# Side-chain replacements in a minibinder against a bacterial phosphohydrolase

A lysine projects from one helix of the target, a bacterial metal-dependent phosphohydrolase, and hydrogen-bonds to the backbone of a 70-residue minibinder near the end of its chain. All structures and binding outcomes described here are computational estimates, and none has been measured.

Target sequence: MITSKLIGDIEKFVYKQGAPSIFHIDLARNKAVELARKLKGDEKVVELGALLMDCMIAKALALGKLPEHVKMSEDKVAALLVKSRLSDEEKANVLRCVREHHGVKKFYSLESEICCNADCYRFASVSGVIGGMINSPGIPLDELAKLYSLKADEKWNALSLGICKRELKDQYRIIKLFLGSYHKN

Starting binder sequence: MSFLDYYNKFKKTKDSKKVYDEMEKDALEKLEKARESSGGGSSEESEKLYEKLFENYLKRAKIVLILFYL

Here is the predicted structure of the unmutated complex.
């Protein structure tokens, strides 16, 4: 059984890792819980999965192993859950959320699909783009506009849930037009 | 080389540290070029400015790298 205490302890752990920003962590976490409510998924599994899915990305950067960050996060989550009171199925499903949130062709649970789609809101929603840019101080504006335009395409193409595609279709078009109109003055 | 060029390199590479080191080297070259263009002031204030610009560039490169892999 996933408890509020466990979620609170995991929240503290991931907030301390230094990346992603708390903005990005909470955006994906909150969207995953919202989607689980709408799609009748396990709200606690997706909340925990979304909190943990990038938990080792800062460490991966420090070690020069960024392409391995998802696997590193999965391994860390497996270790964190060993002493937990979660069922074997809950543990497996949280691990699916971590493993399958990025770059996969197949989802082995509704919850892992939800976490992947929630992740996409970081770059394919207007609030994700605006909040993310505010949390990226000092990057040259022309480079930032190009980066977010590319990430918007990546995440729009990664969406699999119809509810998410319908919600983000107009937002994605707005993002592409807005960022595509940037001129350095 | 732009950050976008490095984004594509990161997507293809099996050695992200090598690409990051290339970004760091490129940043040093750009800052040295800028120092030469500005008349090359060698005061303590000038050297502090260039050190700060280099540190800020590396901080930004790390943010960009994290964003690419989210």
């Amino acid at each position: 059984m996933i408890t509020s205490k466990l979620i609170g302890d995991i929240e503290k752990f991931v907030y301390k890792q230094g990346a992603p920003s708390i903005f990005h962590i909470d955006l994906a976490r909150n969207k995953a819980v919202e989607l689980a409510r709408k799609l009748k998924g396990d709200e606690k599994v997706v909340e925990l999965g979304a909190l943990l899915m990038d938990c080792m990305i800062a460490k991966a950067l420090a070690l020069g192993k960024l392409p391995e960050h998802v696997k590193m996060s999965e391994d860390k989550v497996a270790a964190l859950l060993v002493k937990s009171r979660l069922s074997d199925e809950e543990k497996a499903n949280v691990l699916r959320c971590v493993r399958e949130h990025h770059g996969v062709k197949k989802f082995y649970s509704l919850e892992s699909e939800i976490c992947c789609n929630a992740d996409c809101y970081r770059f394919a929603s207007v609030s994700g783009v605006i909040g993310g840019m505010i949390n990226s101080p000092g990057i040259p504006l022309d480079e930032l506009a190009k980066l977010y335009s590319l990430k918007a395409d990546e995440k729009w193409n990664a969406l699999s849930l119809g509810i998410c595609k319908r919600e983000l279709k107009d937002q994605y078009r707005i993002i592409k037009l807005f960022l595509g109109s940037y001129h350095k003055n | 080389m732009s950050f976008l060029d490095y984004y594509n390199k990161f997507k293809k590479t099996k050695d992200s540290k090598k690409v990051y080191d290339e970004m760091e080297k490129d940043a040093l070259e750009k800052l040295e070029k800028a120092r030469e263009s500005s008349g090359g002031g060698s005061s303590e204030e000038s050297e502090k400015l260039y050190e700060k610009l280099f540190e800020n560039y590396l901080k930004r490169a790390k943010i960009v790298l994290i964003l690419f892999y989210l």

That lysine is target Lys151. The binder's third helix lies beside it, setting Ile63, Ile66 and Leu67 against largely nonpolar target side chains, while its first helix reaches target Glu143 and Leu150. Each candidate is made from, and compared with, the best design so far, called the reference.

## Candidate 1: F68L + L70I

The predicted effect of F68L + L70I is neutral, and the reference stands. Binder Leu68 keeps the contact with target Leu147 and the backbone hydrogen bond to Lys151. Binder Ile70 loses target Asp54 but still meets Pro20, His24 and Phe123. These nonpolar side chains appear to do much the same work as the originals.

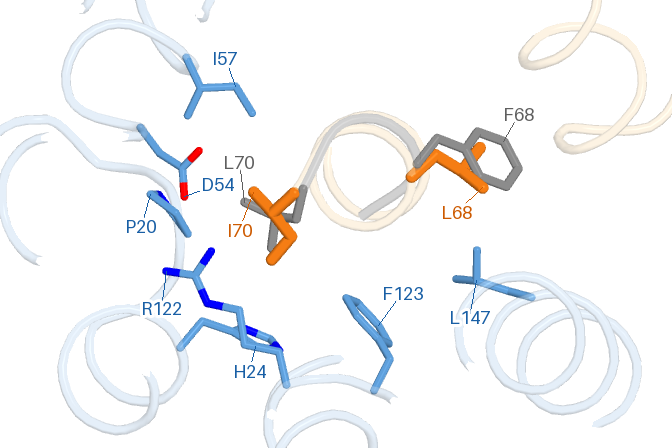
F68L + L70I near target Pro20, His24, Phe123 and Leu147, with old side chains gray, new ones orange and target residues blue. Throughout, dashed lines are the polar contacts of just the one model drawn; the text counts only contacts that most of the models share.

## Candidate 2: Y69F

Y69F ranks higher and becomes the reference. Without its hydroxyl, the ring still rests on target Leu66 and Pro67 but leaves His69. Its backbone keeps a hydrogen bond to target His69 and adds one to His102, while binder Phe10 reaches target Pro67. These gains may outweigh the hydrogen bonds lost by binder Ser16 and Arg60.

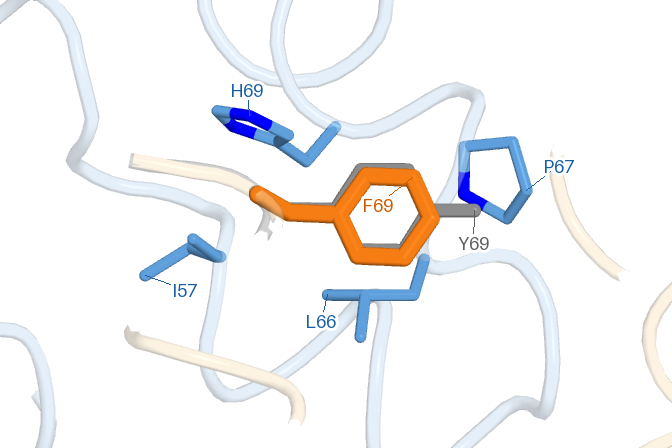
Y69F beside target Leu66, Pro67 and His69.

## Candidate 3: K62Y

K62Y ranks about level with the reference and is not kept. Both side chains lie against target Leu61, suggesting that here an aromatic ring offers no more than lysine's hydrocarbon stem.

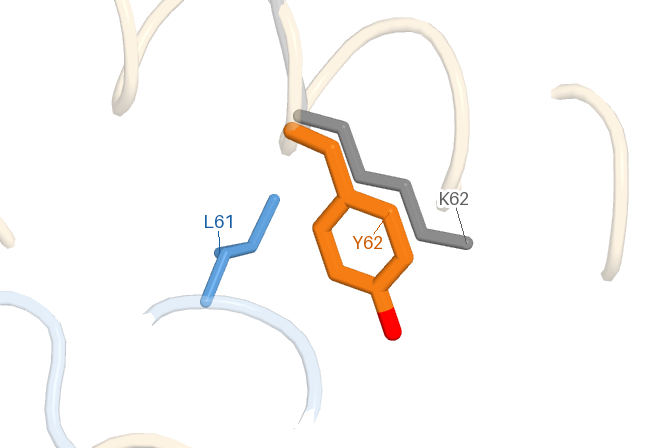
K62Y beside target Leu61.

## Candidate 4: L70M

For L70M the predicted effect is neutral, so leucine stays. Methionine retains target Pro20, His24 and Phe123, trading Asp54 and Ile57 for Arg122. Its backbone still bonds to target His102 and Lys155, which may help explain why several nonpolar residues serve at the binder's terminus.

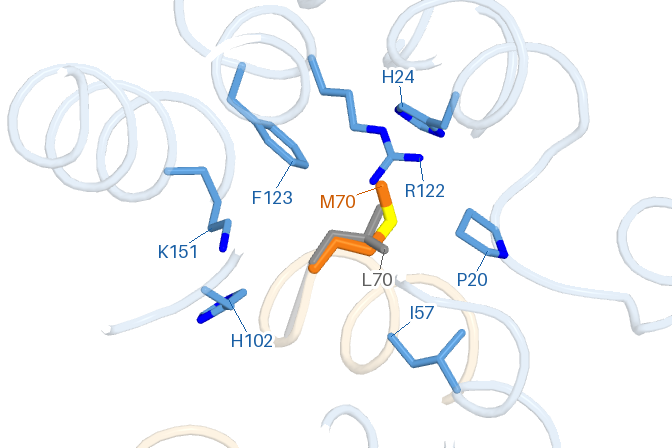
L70M among target Pro20, His24, Arg122 and Phe123.

## Candidate 5: Y7L

Y7L leaves the ranking essentially unchanged and is set aside. Binder Tyr7 only grazes target Glu154, and leucine finds no lasting partner. In this reference, the ring seems to contribute little.

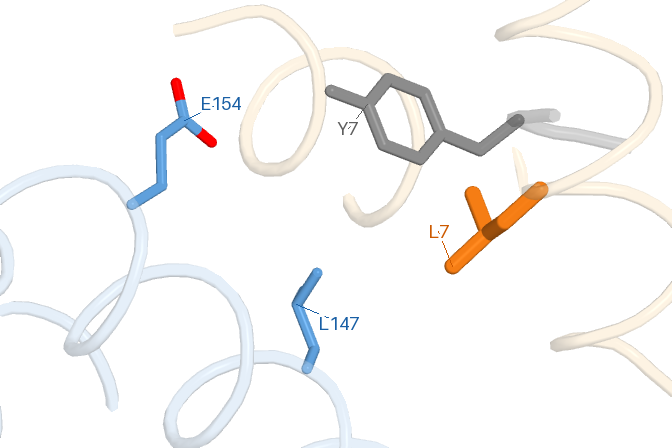
Y7L near target Leu147 and Glu154.

## Candidate 6: F10M + F69Y

The predicted effect of F10M + F69Y is positive, and both replacements are carried forward. Binder Met10 gives up the contact with target Pro67, while the restored Tyr69 again leans on target His69. In the binder's first helix, the backbones of Phe3 and Leu4 now hydrogen-bond to target Glu143, and the Phe3 ring reaches target Pro140.

This new reference differs from the start only by F10M, so the successive gains point to methionine as helpful. It has no steady target contact and may act by letting the first helix settle differently.

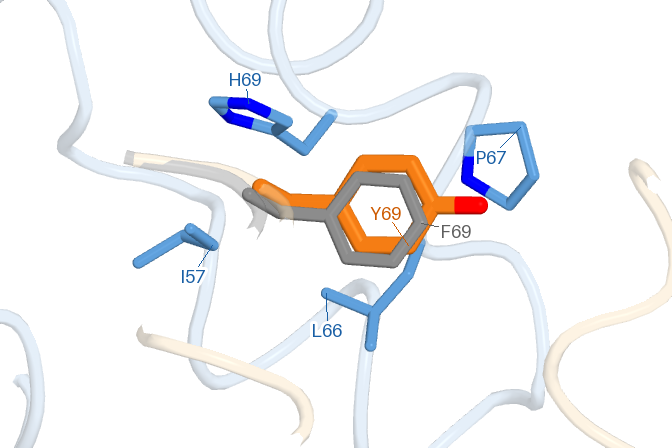
F69Y beside target Leu66, Pro67 and His69.

## Candidate 7: L67M

L67M ranks alongside the reference and is not adopted. Like leucine, methionine nestles among target Phe123, Leu147, Tyr148 and Lys151. Similar size and hydrophobicity probably let either fill this pocket.

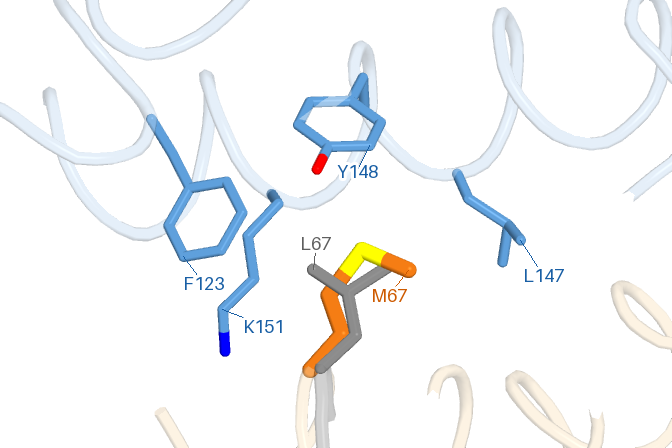
L67M among target Phe123, Leu147, Tyr148 and Lys151.

## Candidate 8: L4D

L4D ranks far lower and is discarded. Binder Leu4 lies against target Lys146 and Leu147, whereas aspartate forms a salt bridge with that lysine. Binder positions 3 and 4 both lose their backbone bonds to target Glu143. The new charge pair apparently cannot repay the lost packing and hydrogen bonds.

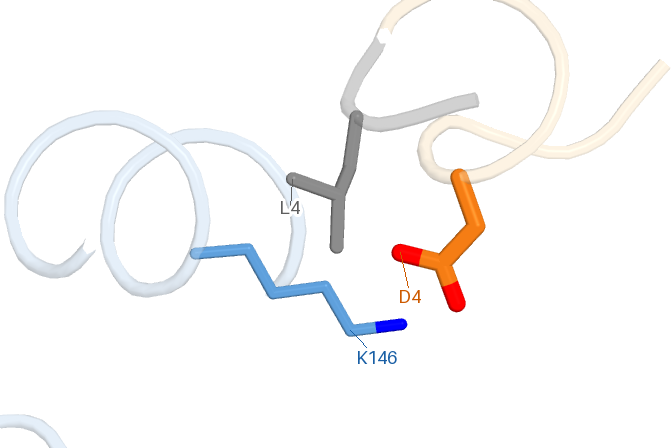
L4D beside target Lys146, with the old binder superimposed on the new pose.

## Candidate 9: R60A

With R60A the design ranks higher and becomes the reference. Arginine hydrogen-bonds to the backbone of target Gly138 and touches both it and Ile139; alanine keeps only the touch on Gly138. However, binder Phe3 and Val64 gain contact with target Ile139, and binder Ile63 with target Pro137. Removing a long, charged side chain plausibly lets nonpolar neighbors close around this target loop.

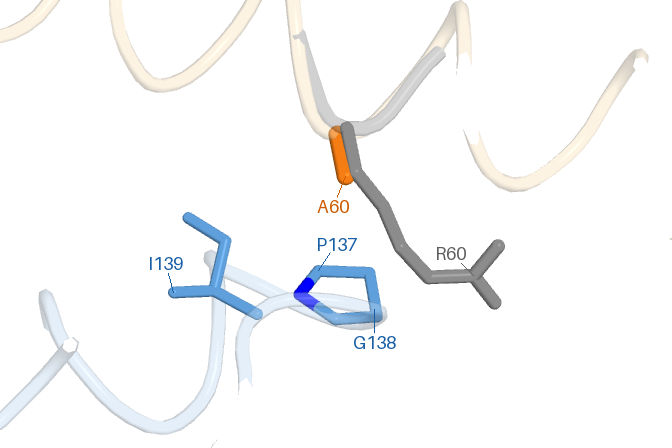
R60A beside target Pro137, Gly138 and Ile139.

## Candidate 10: K62Y + L67M

Together, K62Y + L67M have a negative predicted effect, and neither is kept. Binder Tyr62 meets target Leu61 as lysine does, while binder Met67 stays in its pocket but loses target Leu147. This comparison alone cannot assign the decline to either replacement.

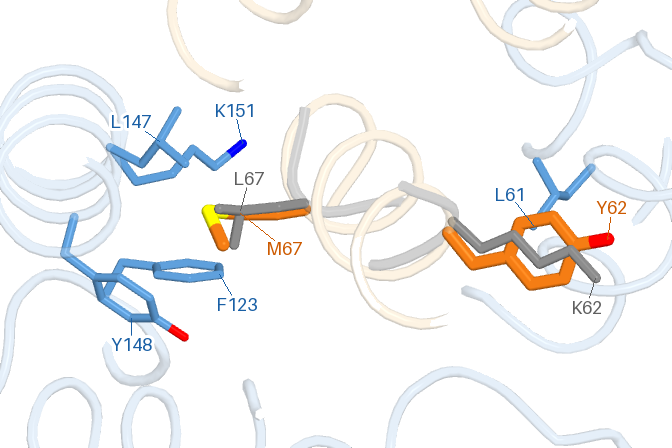
K62Y + L67M with target Leu61, Phe123, Leu147 and Tyr148.

## Candidate 11: Y7I + L67E

Y7I + L67E ranks lower, leaving the reference in place. Binder Tyr7 by now rests on target Leu147 and Leu150, but isoleucine merely brushes Leu147. Binder Glu67 gains hydrogen bonds to target Ser136 and Tyr148 while giving up packing against Phe123, Leu147 and Lys151. Burying a carboxylate may be costly, although the lost ring could also matter.

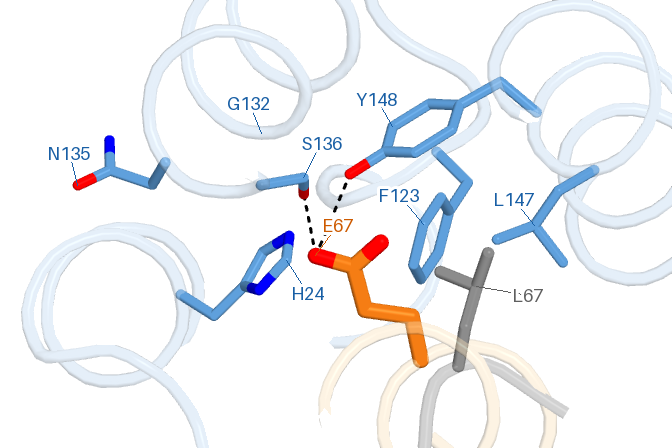
L67E among target His24, Phe123, Ser136 and Tyr148.

## Candidate 12: L67M

On the current reference, L67M has a neutral predicted effect and is not retained. Methionine loses target Leu147 but holds Phe123, Tyr148 and Lys151. By itself, therefore, it does not reproduce the decline of candidate 10.

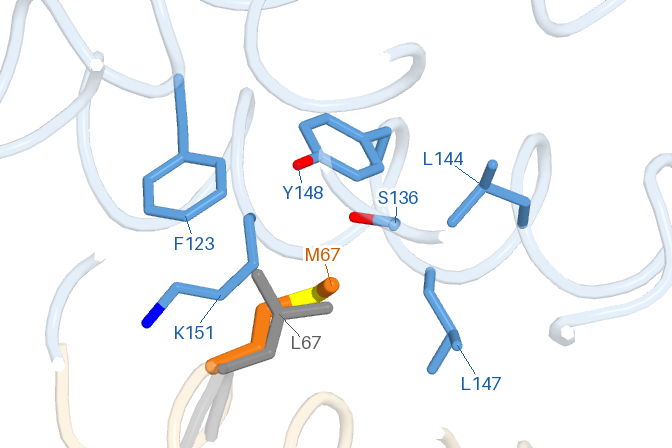
L67M with target Phe123, Leu147, Tyr148 and Lys151.

## Candidate 13: K62Y

K62Y alone now ranks far lower and is rejected. Tyrosine still touches target Leu61, and the only loss is the packing of binder Leu67 against target Lys151, which hardly explains so large a drop. The same replacement is neutral in candidate 3, so tolerance in one background need not transfer to another.

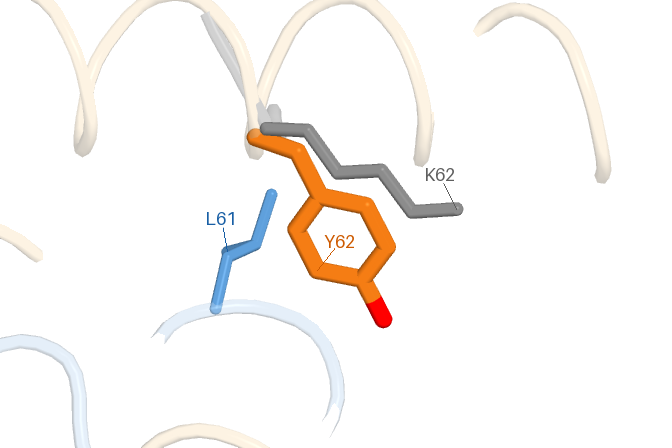
K62Y next to target Leu61.

## Candidate 14: L4R + Y69F

The predicted effect of L4R + Y69F is strongly negative, and the pair is dropped. Binder Arg4 only skims target Leu150, losing leucine's contacts with Glu143, Lys146 and Leu147, and binder Phe3 leaves target Ile139 and Pro140. Binder Phe69 makes the same contacts as in candidate 2. Suspicion thus falls on placing a positive charge near target Lys146, though arginine is not tested alone.

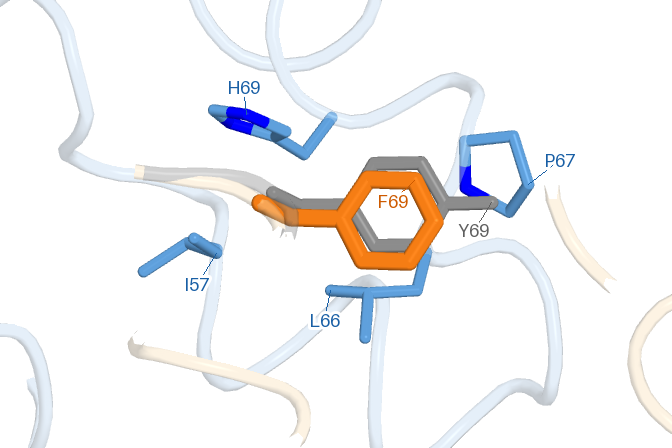
Y69F with target Ile57, Leu66, Pro67 and His69.

## Candidate 15: E55K

E55K makes no appreciable difference to the ranking, so glutamate stays. Neither side chain at binder position 55 has a steady target partner, which probably explains why reversing the charge is tolerated.

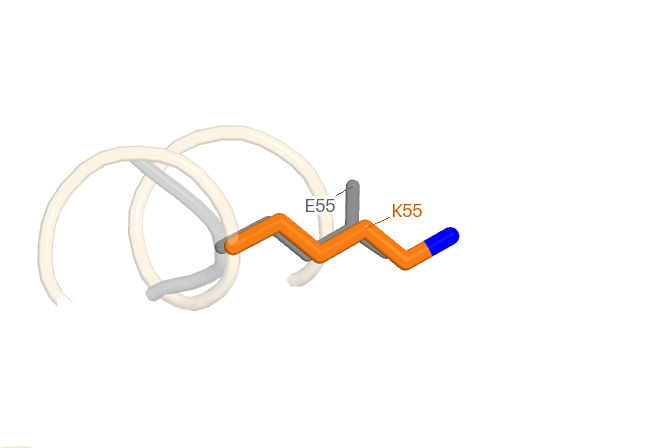
E55K, with no target residue close enough to be drawn.

## Candidate 16: F3Q

F3Q ranks far lower, and phenylalanine is retained. Glutamine preserves the contact and backbone bond with target Glu143 but no longer covers Ile139 and Pro140. Binder Ser2 also loses its hydrogen bond to target Glu143. A polar amide seems a poor substitute for a ring on this nonpolar loop.

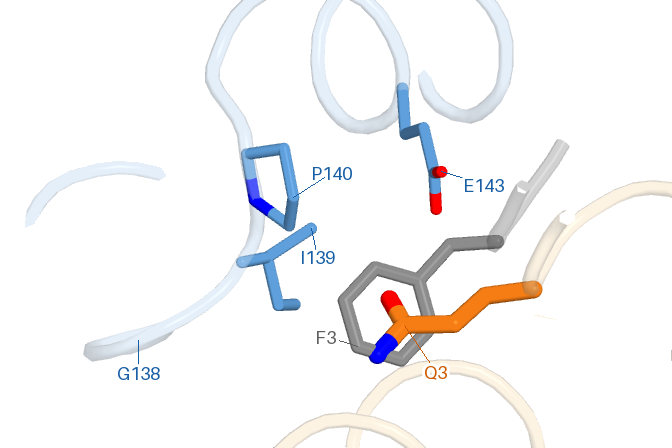
F3Q near target Ile139, Pro140 and Glu143.

## Candidate 17: F3V + L4F

For F3V + L4F the predicted effect is large and negative, so the reference holds. Binder Val3 scarcely reaches target Glu143 and misses the loop, while binder Phe4 keeps target Lys146 but exchanges Leu147 for Leu150. Both backbone bonds to target Glu143 disappear. The replacements cannot be judged separately, but together they suggest that shape matters here as well as hydrophobicity.

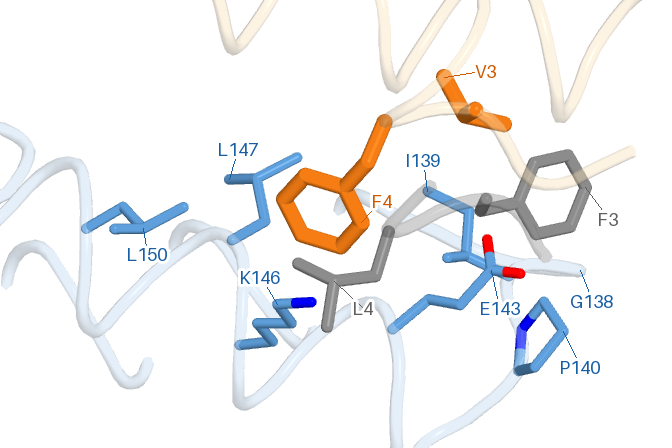
F3V + L4F near target Ile139, Pro140, Glu143, Lys146 and Leu150.

## Candidate 18: F68N

F68N ranks about the same as the reference and is not taken up. Binder Phe68 engages target Lys151 only through its backbone, and asparagine reduces this to a glancing contact. Binder Leu70 loses its bond to target His102, while binder Ser16 gains one to the backbone of target Lys65. The gains and losses may roughly cancel.

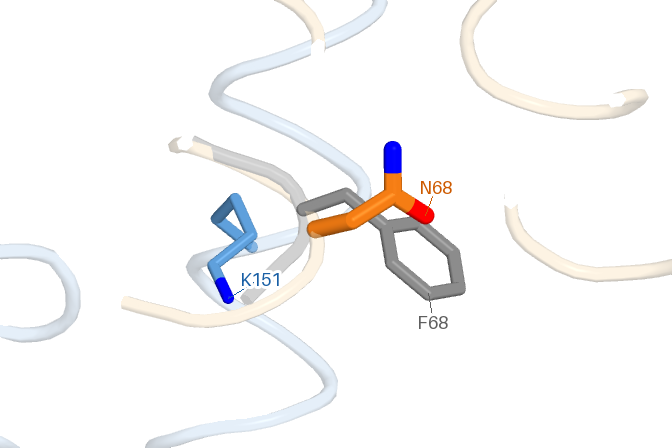
F68N beside target Lys151.

## The resulting design

The best design is candidate 9, which ranks far higher than the start and has a confidently predicted interface. It carries F10M + R60A, with binder position 69 returned to tyrosine.

Final binder sequence: MSFLDYYNKMKKTKDSKKVYDEMEKDALEKLEKARESSGGGSSEESEKLYEKLFENYLKAAKIVLILFYL

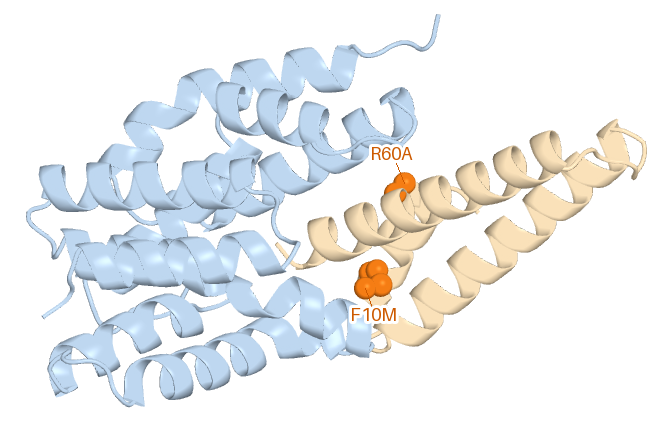
The whole final complex, with the target pale blue, the binder pale orange and side chains that differ from the start as orange spheres.

## What this target wants from a binder

The predictions favor Phe3 and Leu4 at the start of the binder's first helix. The ring covers target Ile139 and Pro140, the leucine meets target Lys146 and Leu147, and both backbones bond to target Glu143. Every candidate that alters this pair ranks far lower. Alanine at binder position 60 and methionine at 10 are also favored, apparently because they help other residues pack.

In the models, the binder's third helix and terminus supply most of the remaining interface through nonpolar Ile63, Val64, Leu65, Ile66, Leu67 and Leu70, a ring at 69, and backbone bonds to target His69, His102, Lys151 and Lys155. Binder position 67 accepts leucine or methionine, and 70 tolerates similar nonpolar residues, while 55 and 68 appear permissive.

The predictions disfavor charge at binder position 4, a polar side chain at 3, a bulky arginine at 60 and, less certainly, a carboxylate at 67. Once the other favored residues are in place, they also prefer lysine to tyrosine at 62.